Substitutions in a nanobody against a bacterial GTP-binding protein

The nanobody covers a mostly helical surface of its target, a bacterial GTP-binding protein or one domain of it. The surface mixes leucines with polar and charged side chains and includes part of a loop.

Target sequence: MFGESHDLLHEFPEHKERIHQLKMENHHFARLFTQYDELEHEIHRIQQGIETPSDETVENLKKQRLYLKDQLLAMINQH

Starting nanobody sequence: QVQLQESGGGLVMTGGSLRLSCAVSGRTDDLYLVAWFRQAPGKEREFVSGMFWTGGATYSADSVKDRFTISRDKTKNTVYLQMNSLKPEDTAVYYCAAREAGYGARRLLAASYKYWGQGTQVTVSS

Computed backbone of the complex, before any changes:
Amino acid sequence: MFGESHDLLHEFPEHKERIHQLKMENHHFARLFTQYDELEHEIHRIQQGIETPSDETVENLKKQRLYLKDQLLAMINQH
Amino acid sequence: QVQLQESGGGLVMTGGSLRLSCAVSGRTDDLYLVAWFRQAPGKEREFVSGMFWTGGATYSADSVKDRFTISRDKTKNTVYLQMNSLKPEDTAVYYCAAREAGYGARRLLAASYKYWGQGTQVTVSS
Repeated sequence: MFGESHDLLHEFPEHKERIHQLKMENHHFARLFTQYDELEHEIHRIQQGIETPSDETVENLKKQRLYLKDQLLAMINQH
Repeated sequence: QVQLQESGGGLVMTGGSLRLSCAVSGRTDDLYLVAWFRQAPGKEREFVSGMFWTGGATYSADSVKDRFTISRDKTKNTVYLQMNSLKPEDTAVYYCAAREAGYGARRLLAASYKYWGQGTQVTVSS
């Protein structure tokens, strides 16, 4: 297993059913979810030392991850 | 389904500046990354600078990070590469590339990008 994961399902297990529903029913949500997942795997490789970008690059990647997470959570909490 | 068209290349003296443009058209809703690559004669295509299509975070190769800036004009769906303090080693064909998310691909590798422009030549003379 890789290091610590920021997977949305692991961070917010209380939203599991809503996330699955949105992935099936909402193309935009599915796109953002895939983007978040790919970025999360990339950051994980950096944390494992497989890639060593500059601190500024790592900060920018983490800001992008937070942006995607906020978009996804807003949709999850929408009625 | 995405088309990319570069422009703005040309001949410039060492120390000069140039701004490349990449017009992005088609089905852009699915885009994840847009990046500039370059290829000098006899060399492999190498990553220069890129950005996330949504959110807009940027990243650049260490060799250019203090001199090149990538940006986007959302009103025109155009991505720019501002190149300052140009050096002869910056001479290359510059390509705009883009991709969707998925498949665990790496953002710095040319092979990970699906859509490509035809390239624009930048020549830096001494």

All structures and outcomes here are computed, and none has been measured in the laboratory. Numbering runs sequentially along each chain, without an antibody numbering scheme. Every substitution is in the nanobody and is made on, and compared with, the best design so far.

The first variant, Y32R, replaces a CDR1 tyrosine that packs against target Q35 and E38. Predicted affinity falls sharply. The complex can no longer be placed reliably, so the arginine's contacts are unknown. A positive charge near target E38 seems a poor substitute for the ring.

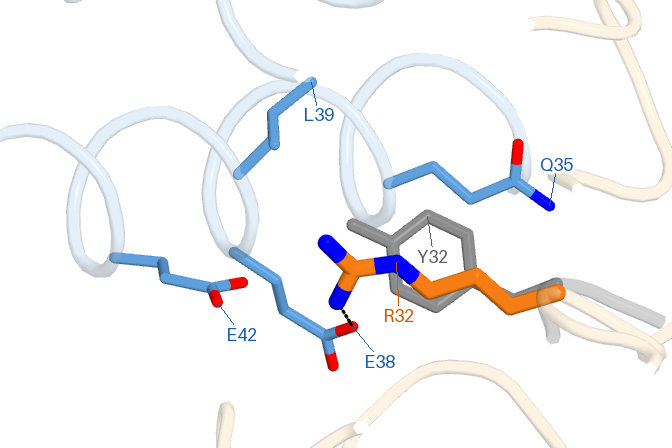
Y32R near target Q35, E38, L39 and E42, with the old side chain gray, the new one orange and target residues blue. Throughout, dashed lines are the polar contacts of just the one model drawn; a bond that most other predictions lack is treated as absent in the text.

R99Y changes a CDR3 arginine that forms a salt bridge with target E38. The modelled interaction gets weaker. Tyrosine hydrogen bonds to the glutamate, but nanobody Y32 and T54 lose contacts with target E38 and Q35, respectively. A neutral hydrogen bond probably cannot replace the charge pair.

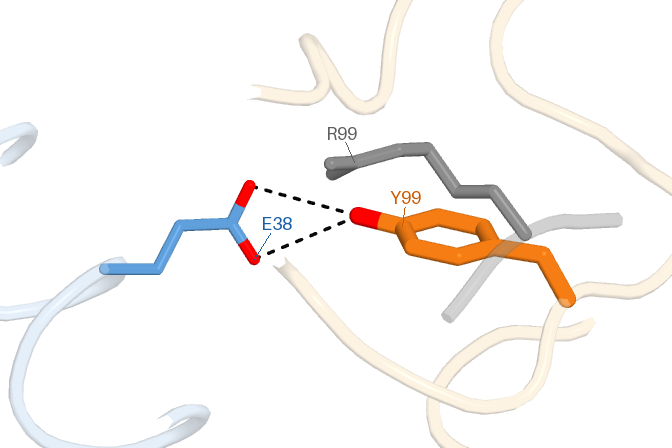
R99Y beside target E38.

In CDR2, T54I replaces a threonine that hydrogen bonds to target Q35 and, through its backbone, to target Q64. The modelled interface improves, and the substitution is kept. Isoleucine retains the backbone bond and packs against target L32. Covering this leucine appears to be worth more than the lost bond to Q35.

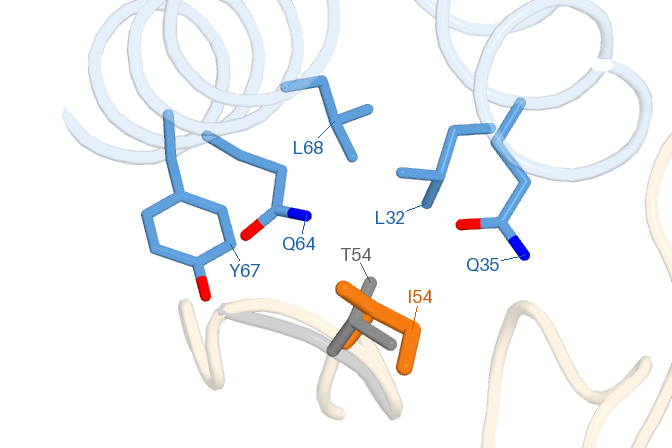
T54I among target L32, Q35, Q64, Y67 and L68.

Y32Q returns to the tyrosine that rests on target Q35 and E38 and now also hydrogen bonds to the backbone of target L39. The change is expected to hurt. Glutamine packs on Q35 and hydrogen bonds to E38, but the L39 bond disappears, as does the backbone bond from nanobody L31 to Q35. The tyrosine's particular shape may support this group of contacts.

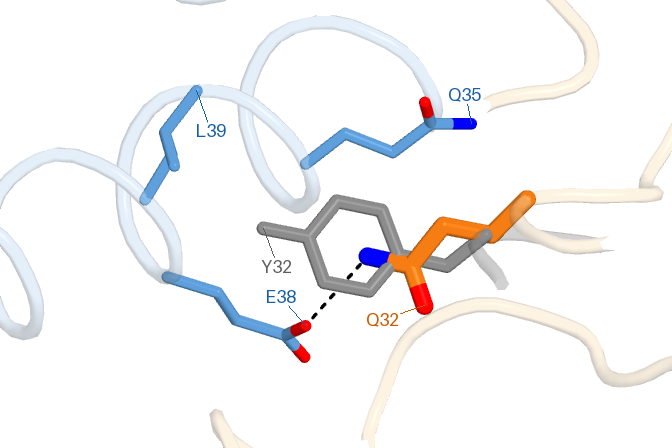
Y32Q with target Q35, E38 and L39.

L31Y alters the neighboring CDR1 leucine, whose backbone bonds to target Q35. Predicted affinity falls. The tyrosine packs on target R31 and L32, and the nanobody shifts. Nanobody D29 takes over the salt bridge to target R31 from D30, while A101 and Y103 gain contacts with target Q35. The larger ring seems to push the nanobody into a less favorable position.

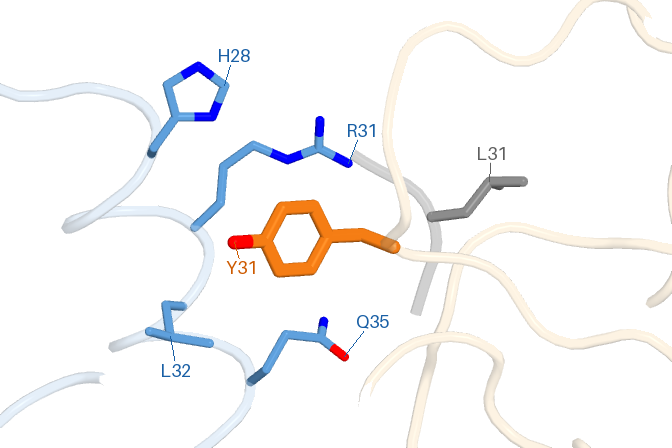
L31Y near target H28, R31, L32 and Q35.

F52V shrinks a CDR2 phenylalanine that lies against target L39, L61 and Q64. The modelled interface deteriorates severely, and no reliable binding position emerges. Valine is also hydrophobic, but is probably too short to span this patch.

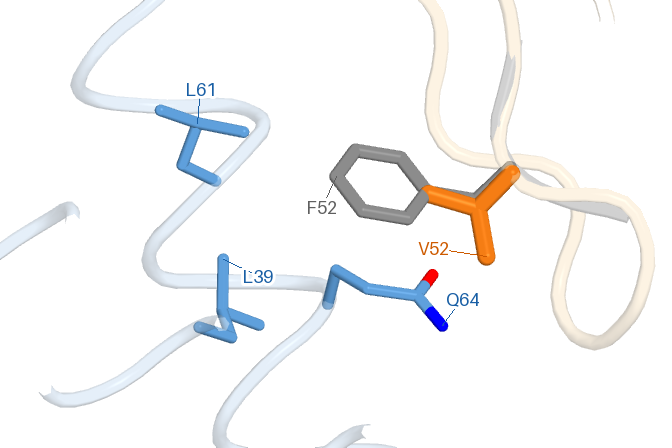
F52V facing target L39, L61 and Q64.

R99H puts histidine in place of the arginine paired with target E38. The modelled interaction gets much weaker. Histidine makes no consistent target contact, and nanobody D29 loses its backbone bond to target R31, although I54 gains packing on target Y67. Together with R99Y, this suggests a need for both reach and positive charge.

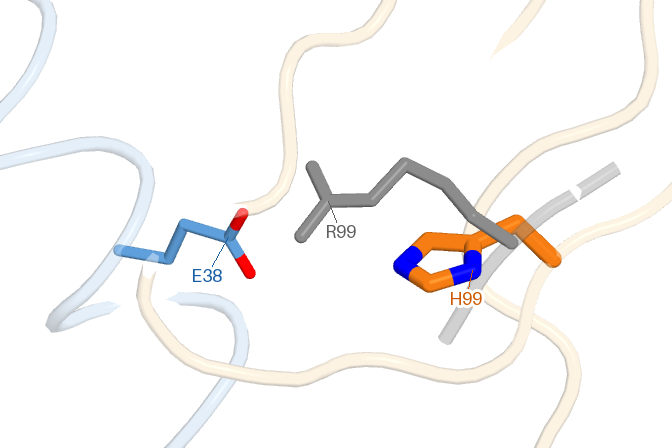
R99H beside target E38.

A101G removes the CDR3 methyl group that packs on target T34 and Q35. A large drop in predicted affinity follows. Glycine only grazes Q35, and nanobody R99 and G102 both lose their bonds to target E38. The snug alanine may hold the loop in position for its neighbors.

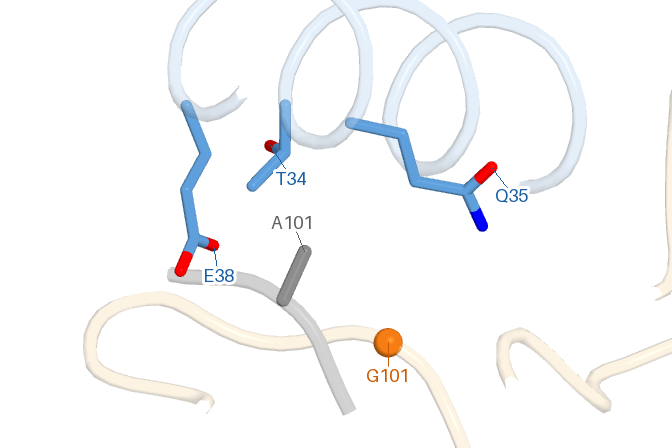
A101G with target T34, Q35 and E38.

R106V replaces a CDR3 arginine that packs and forms a salt bridge with target E51 while sitting near the like charge of target R45. The modelled interaction weakens. Valine makes only marginal contact with target E42, R45 and E51. The salt bridge and packing apparently outweigh any repulsion.

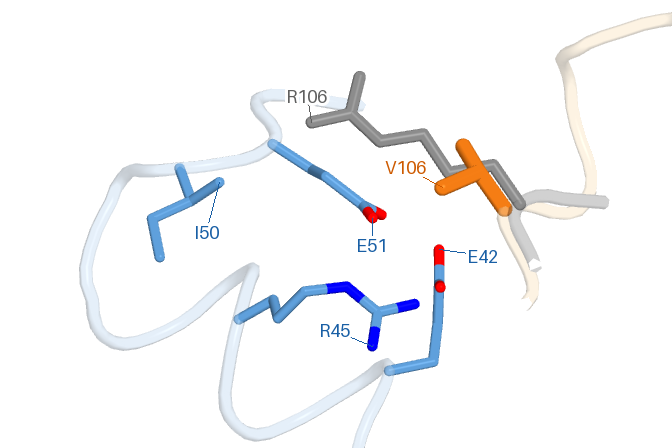
R106V near target E42, R45, I50 and E51.

Y103G removes a CDR3 ring that only brushes target E38. Predicted affinity is essentially unchanged, so the tyrosine stays. The glycine backbone hydrogen bonds to E38, and the ring seems to contribute little that cannot be replaced.

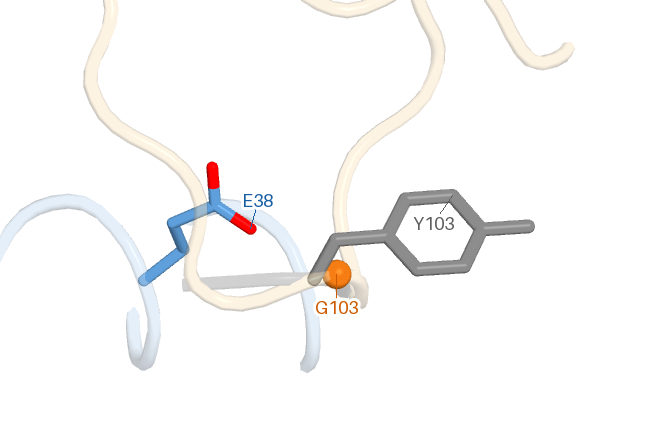
Y103G beside target E38.

G102D adds an acidic side chain to a CDR3 residue whose backbone bonds to target E38. The modelled interface holds about level, and the substitution is not kept. The bond persists, probably because it needs no particular side chain, and nanobody I54 gains packing on target Y67.

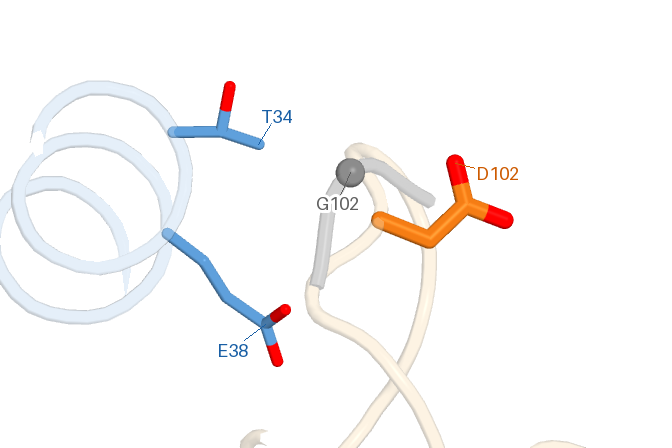
G102D with target T34 and E38.

G55I enlarges a CDR2 glycine in slight contact with target Q64 and Y67. This is expected to hurt considerably. Isoleucine packs on both, and nanobody I54 reaches Y67. However, nanobody I54 and A57 lose their backbone bond and packing with Q64, respectively, and nanobody L31 loses its bond to target Q35. The branched side chain probably crowds or distorts the loop.

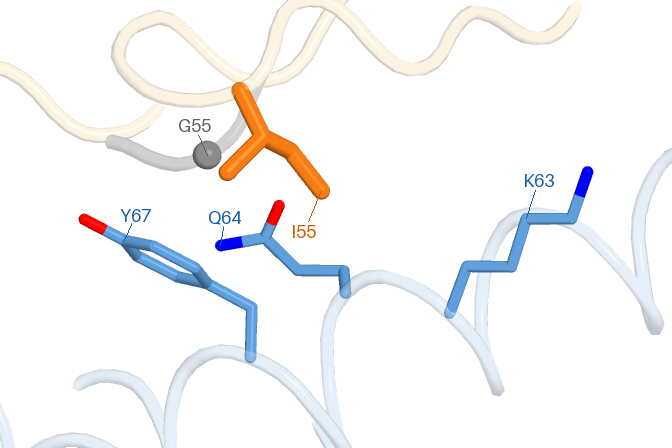
G55I near target K63, Q64 and Y67.

A57Y replaces a CDR2 alanine that packs on target Q64 and bonds to it through the backbone. Predicted affinity rises, and this variant, which also carries T54I, becomes the best design so far. The backbone bond is lost, but tyrosine packs on target K63 as well as Q64. The ring likely benefits from covering the aliphatic parts of these long side chains.

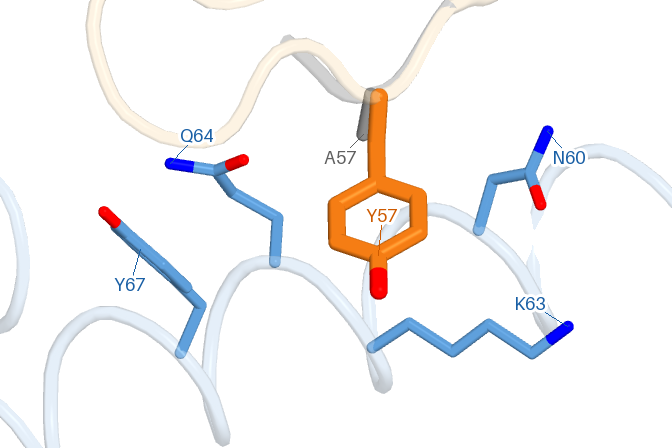
A57Y among target N60, K63, Q64 and Y67.

D29E lengthens a CDR1 aspartate that at this stage hardly contacts target R31. The modelled interaction stays about the same, and aspartate is retained. Glutamate packs on R31 and bonds to it through the backbone, but these contacts at the edge of the site seem to add little.

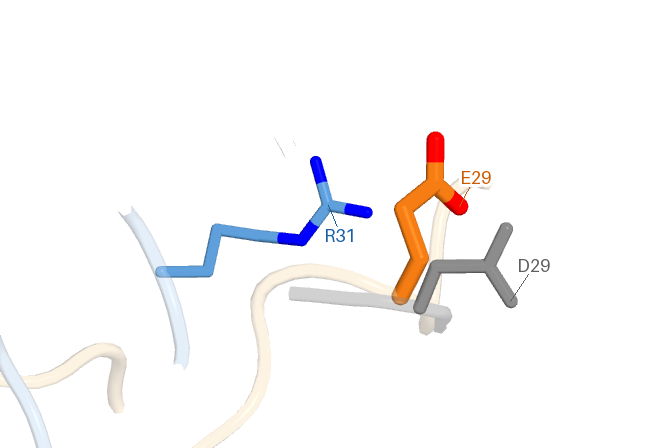
D29E beside target R31.

A105G trims a CDR3 alanine that only skims target E38. The modelled interaction gets stronger, and the substitution joins T54I and A57Y. Glycine has equally little contact with E38, so the contacts do not explain the gain. Its backbone freedom may let the loop settle more comfortably.

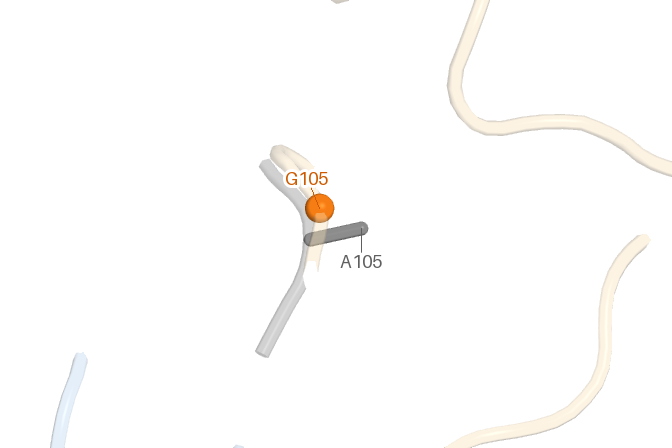
A105G, with no target residue close enough to be drawn.

Y32W puts a larger ring in place of the tyrosine on target Q35 and E38. The modelled interface deteriorates. Tryptophan packs on target Q35, L39 and L68 and hydrogen bonds to E38. However, nanobody L31 loses its bond to Q35, and nanobody Y57 comes away from target N60. As with glutamine, new contacts seem not to make up for the tyrosine's fit.

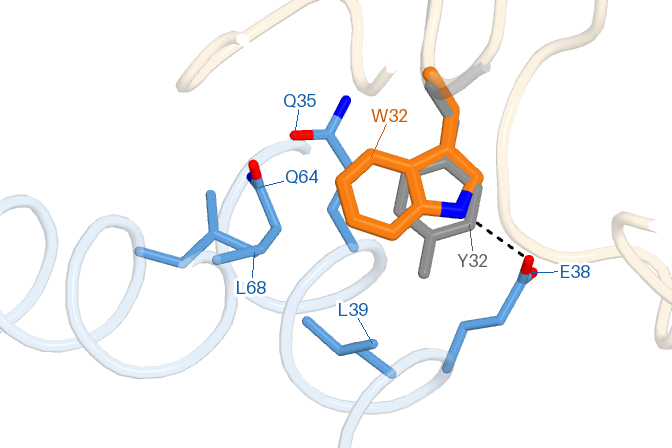
Y32W among target Q35, E38, L39, Q64 and L68.

F52G strips away the ring that covers target L39, L61 and Q64. Predicted affinity falls steeply. Glycine keeps only a faint contact with Q64, and nanobody Y57 leaves target N60. Nanobody R106 moves its packing from target R45 to E51, and a salt bridge forms between nanobody K65 and target E56. As with valine, the likely cause is an uncovered hydrophobic patch.

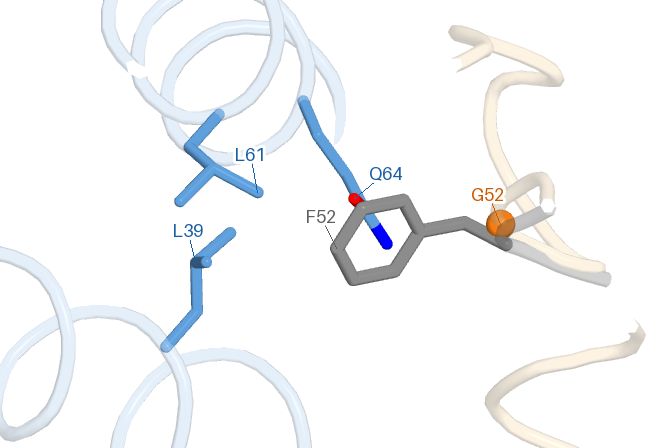
F52G facing target L39, L61 and Q64.

G105I places a branched side chain on the newly introduced glycine, which scarcely meets target E38. The modelled interaction gets weaker. Isoleucine makes no closer contact, while nanobody R106 shifts its packing from target R45 to E51. The order of glycine, then alanine, then isoleucine suggests that this loop position favors small size or flexibility.

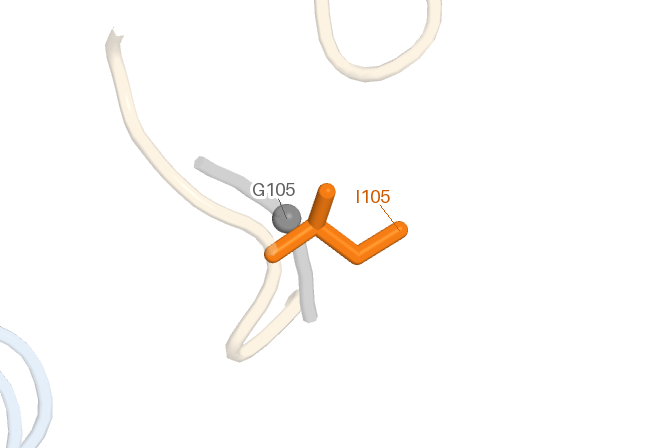
G105I, with no target residue near enough to be shown.

A101E introduces an acid at the alanine that rests on target T34 and Q35. It is expected to hurt. Glutamate keeps that packing, hydrogen bonds to Q35, and packs and forms a salt bridge with target R31. Nanobody D30 and L31 gain backbone bonds to R31, but D30 loses its own salt bridge and packing there, and L31 loses its bond to Q35. The glutamate appears to compete with CDR1 for the same partners.

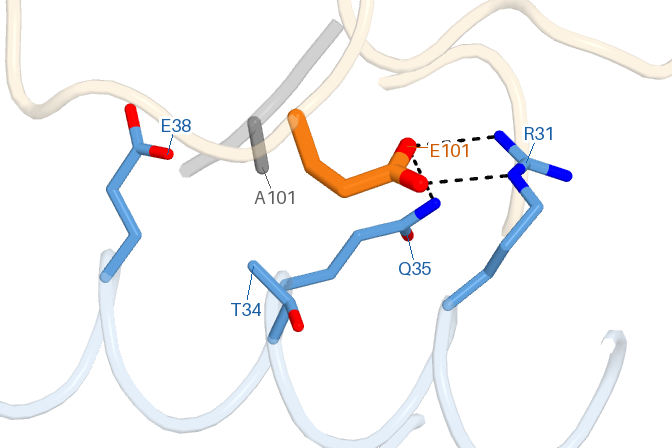
A101E with target R31, T34, Q35 and E38.

The best design overall is T54I+A57Y+A105G. Its predicted affinity is far higher than that of the starting nanobody, and its interface is modelled with confidence.

Final nanobody sequence: QVQLQESGGGLVMTGGSLRLSCAVSGRTDDLYLVAWFRQAPGKEREFVSGMFWIGGYTYSADSVKDRFTISRDKTKNTVYLQMNSLKPEDTAVYYCAAREAGYGGRRLLAASYKYWGQGTQVTVSS

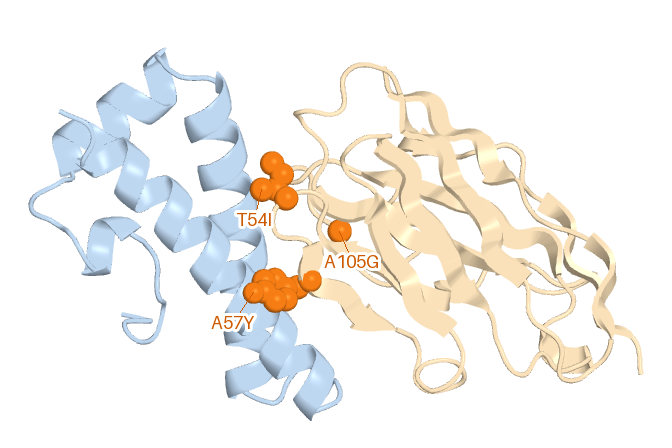
The whole final complex, with the target pale blue, the nanobody pale orange and the side chains that differ from the start as orange spheres.

The predictions favor a binder that covers the target's hydrophobic patches and pairs with its acids. In CDR2, that means a large aromatic at position 52 over target L39, L61 and Q64, a hydrophobic side chain at 54 against target L32 and Y67, and tyrosine at 57 along target N60, K63 and Q64. Around target Q35 and E38, they favor tyrosine at nanobody position 32, arginine at 99 and alanine at 101. Arginine at 106 serves target E51. Nanobody D30 and R107 also form salt bridges, with target R31 and E42 respectively, although neither was varied.

The predictions disfavor shrinking nanobody position 52, removing the charge at 99 or 106, enlarging 31, and putting bulk on the glycines at 55 and 105. The changes tried at 29, 102 and 103 make little difference. Added contacts are expected to help only when they leave the surrounding interface largely intact, particularly around target Q35, E38 and Q64.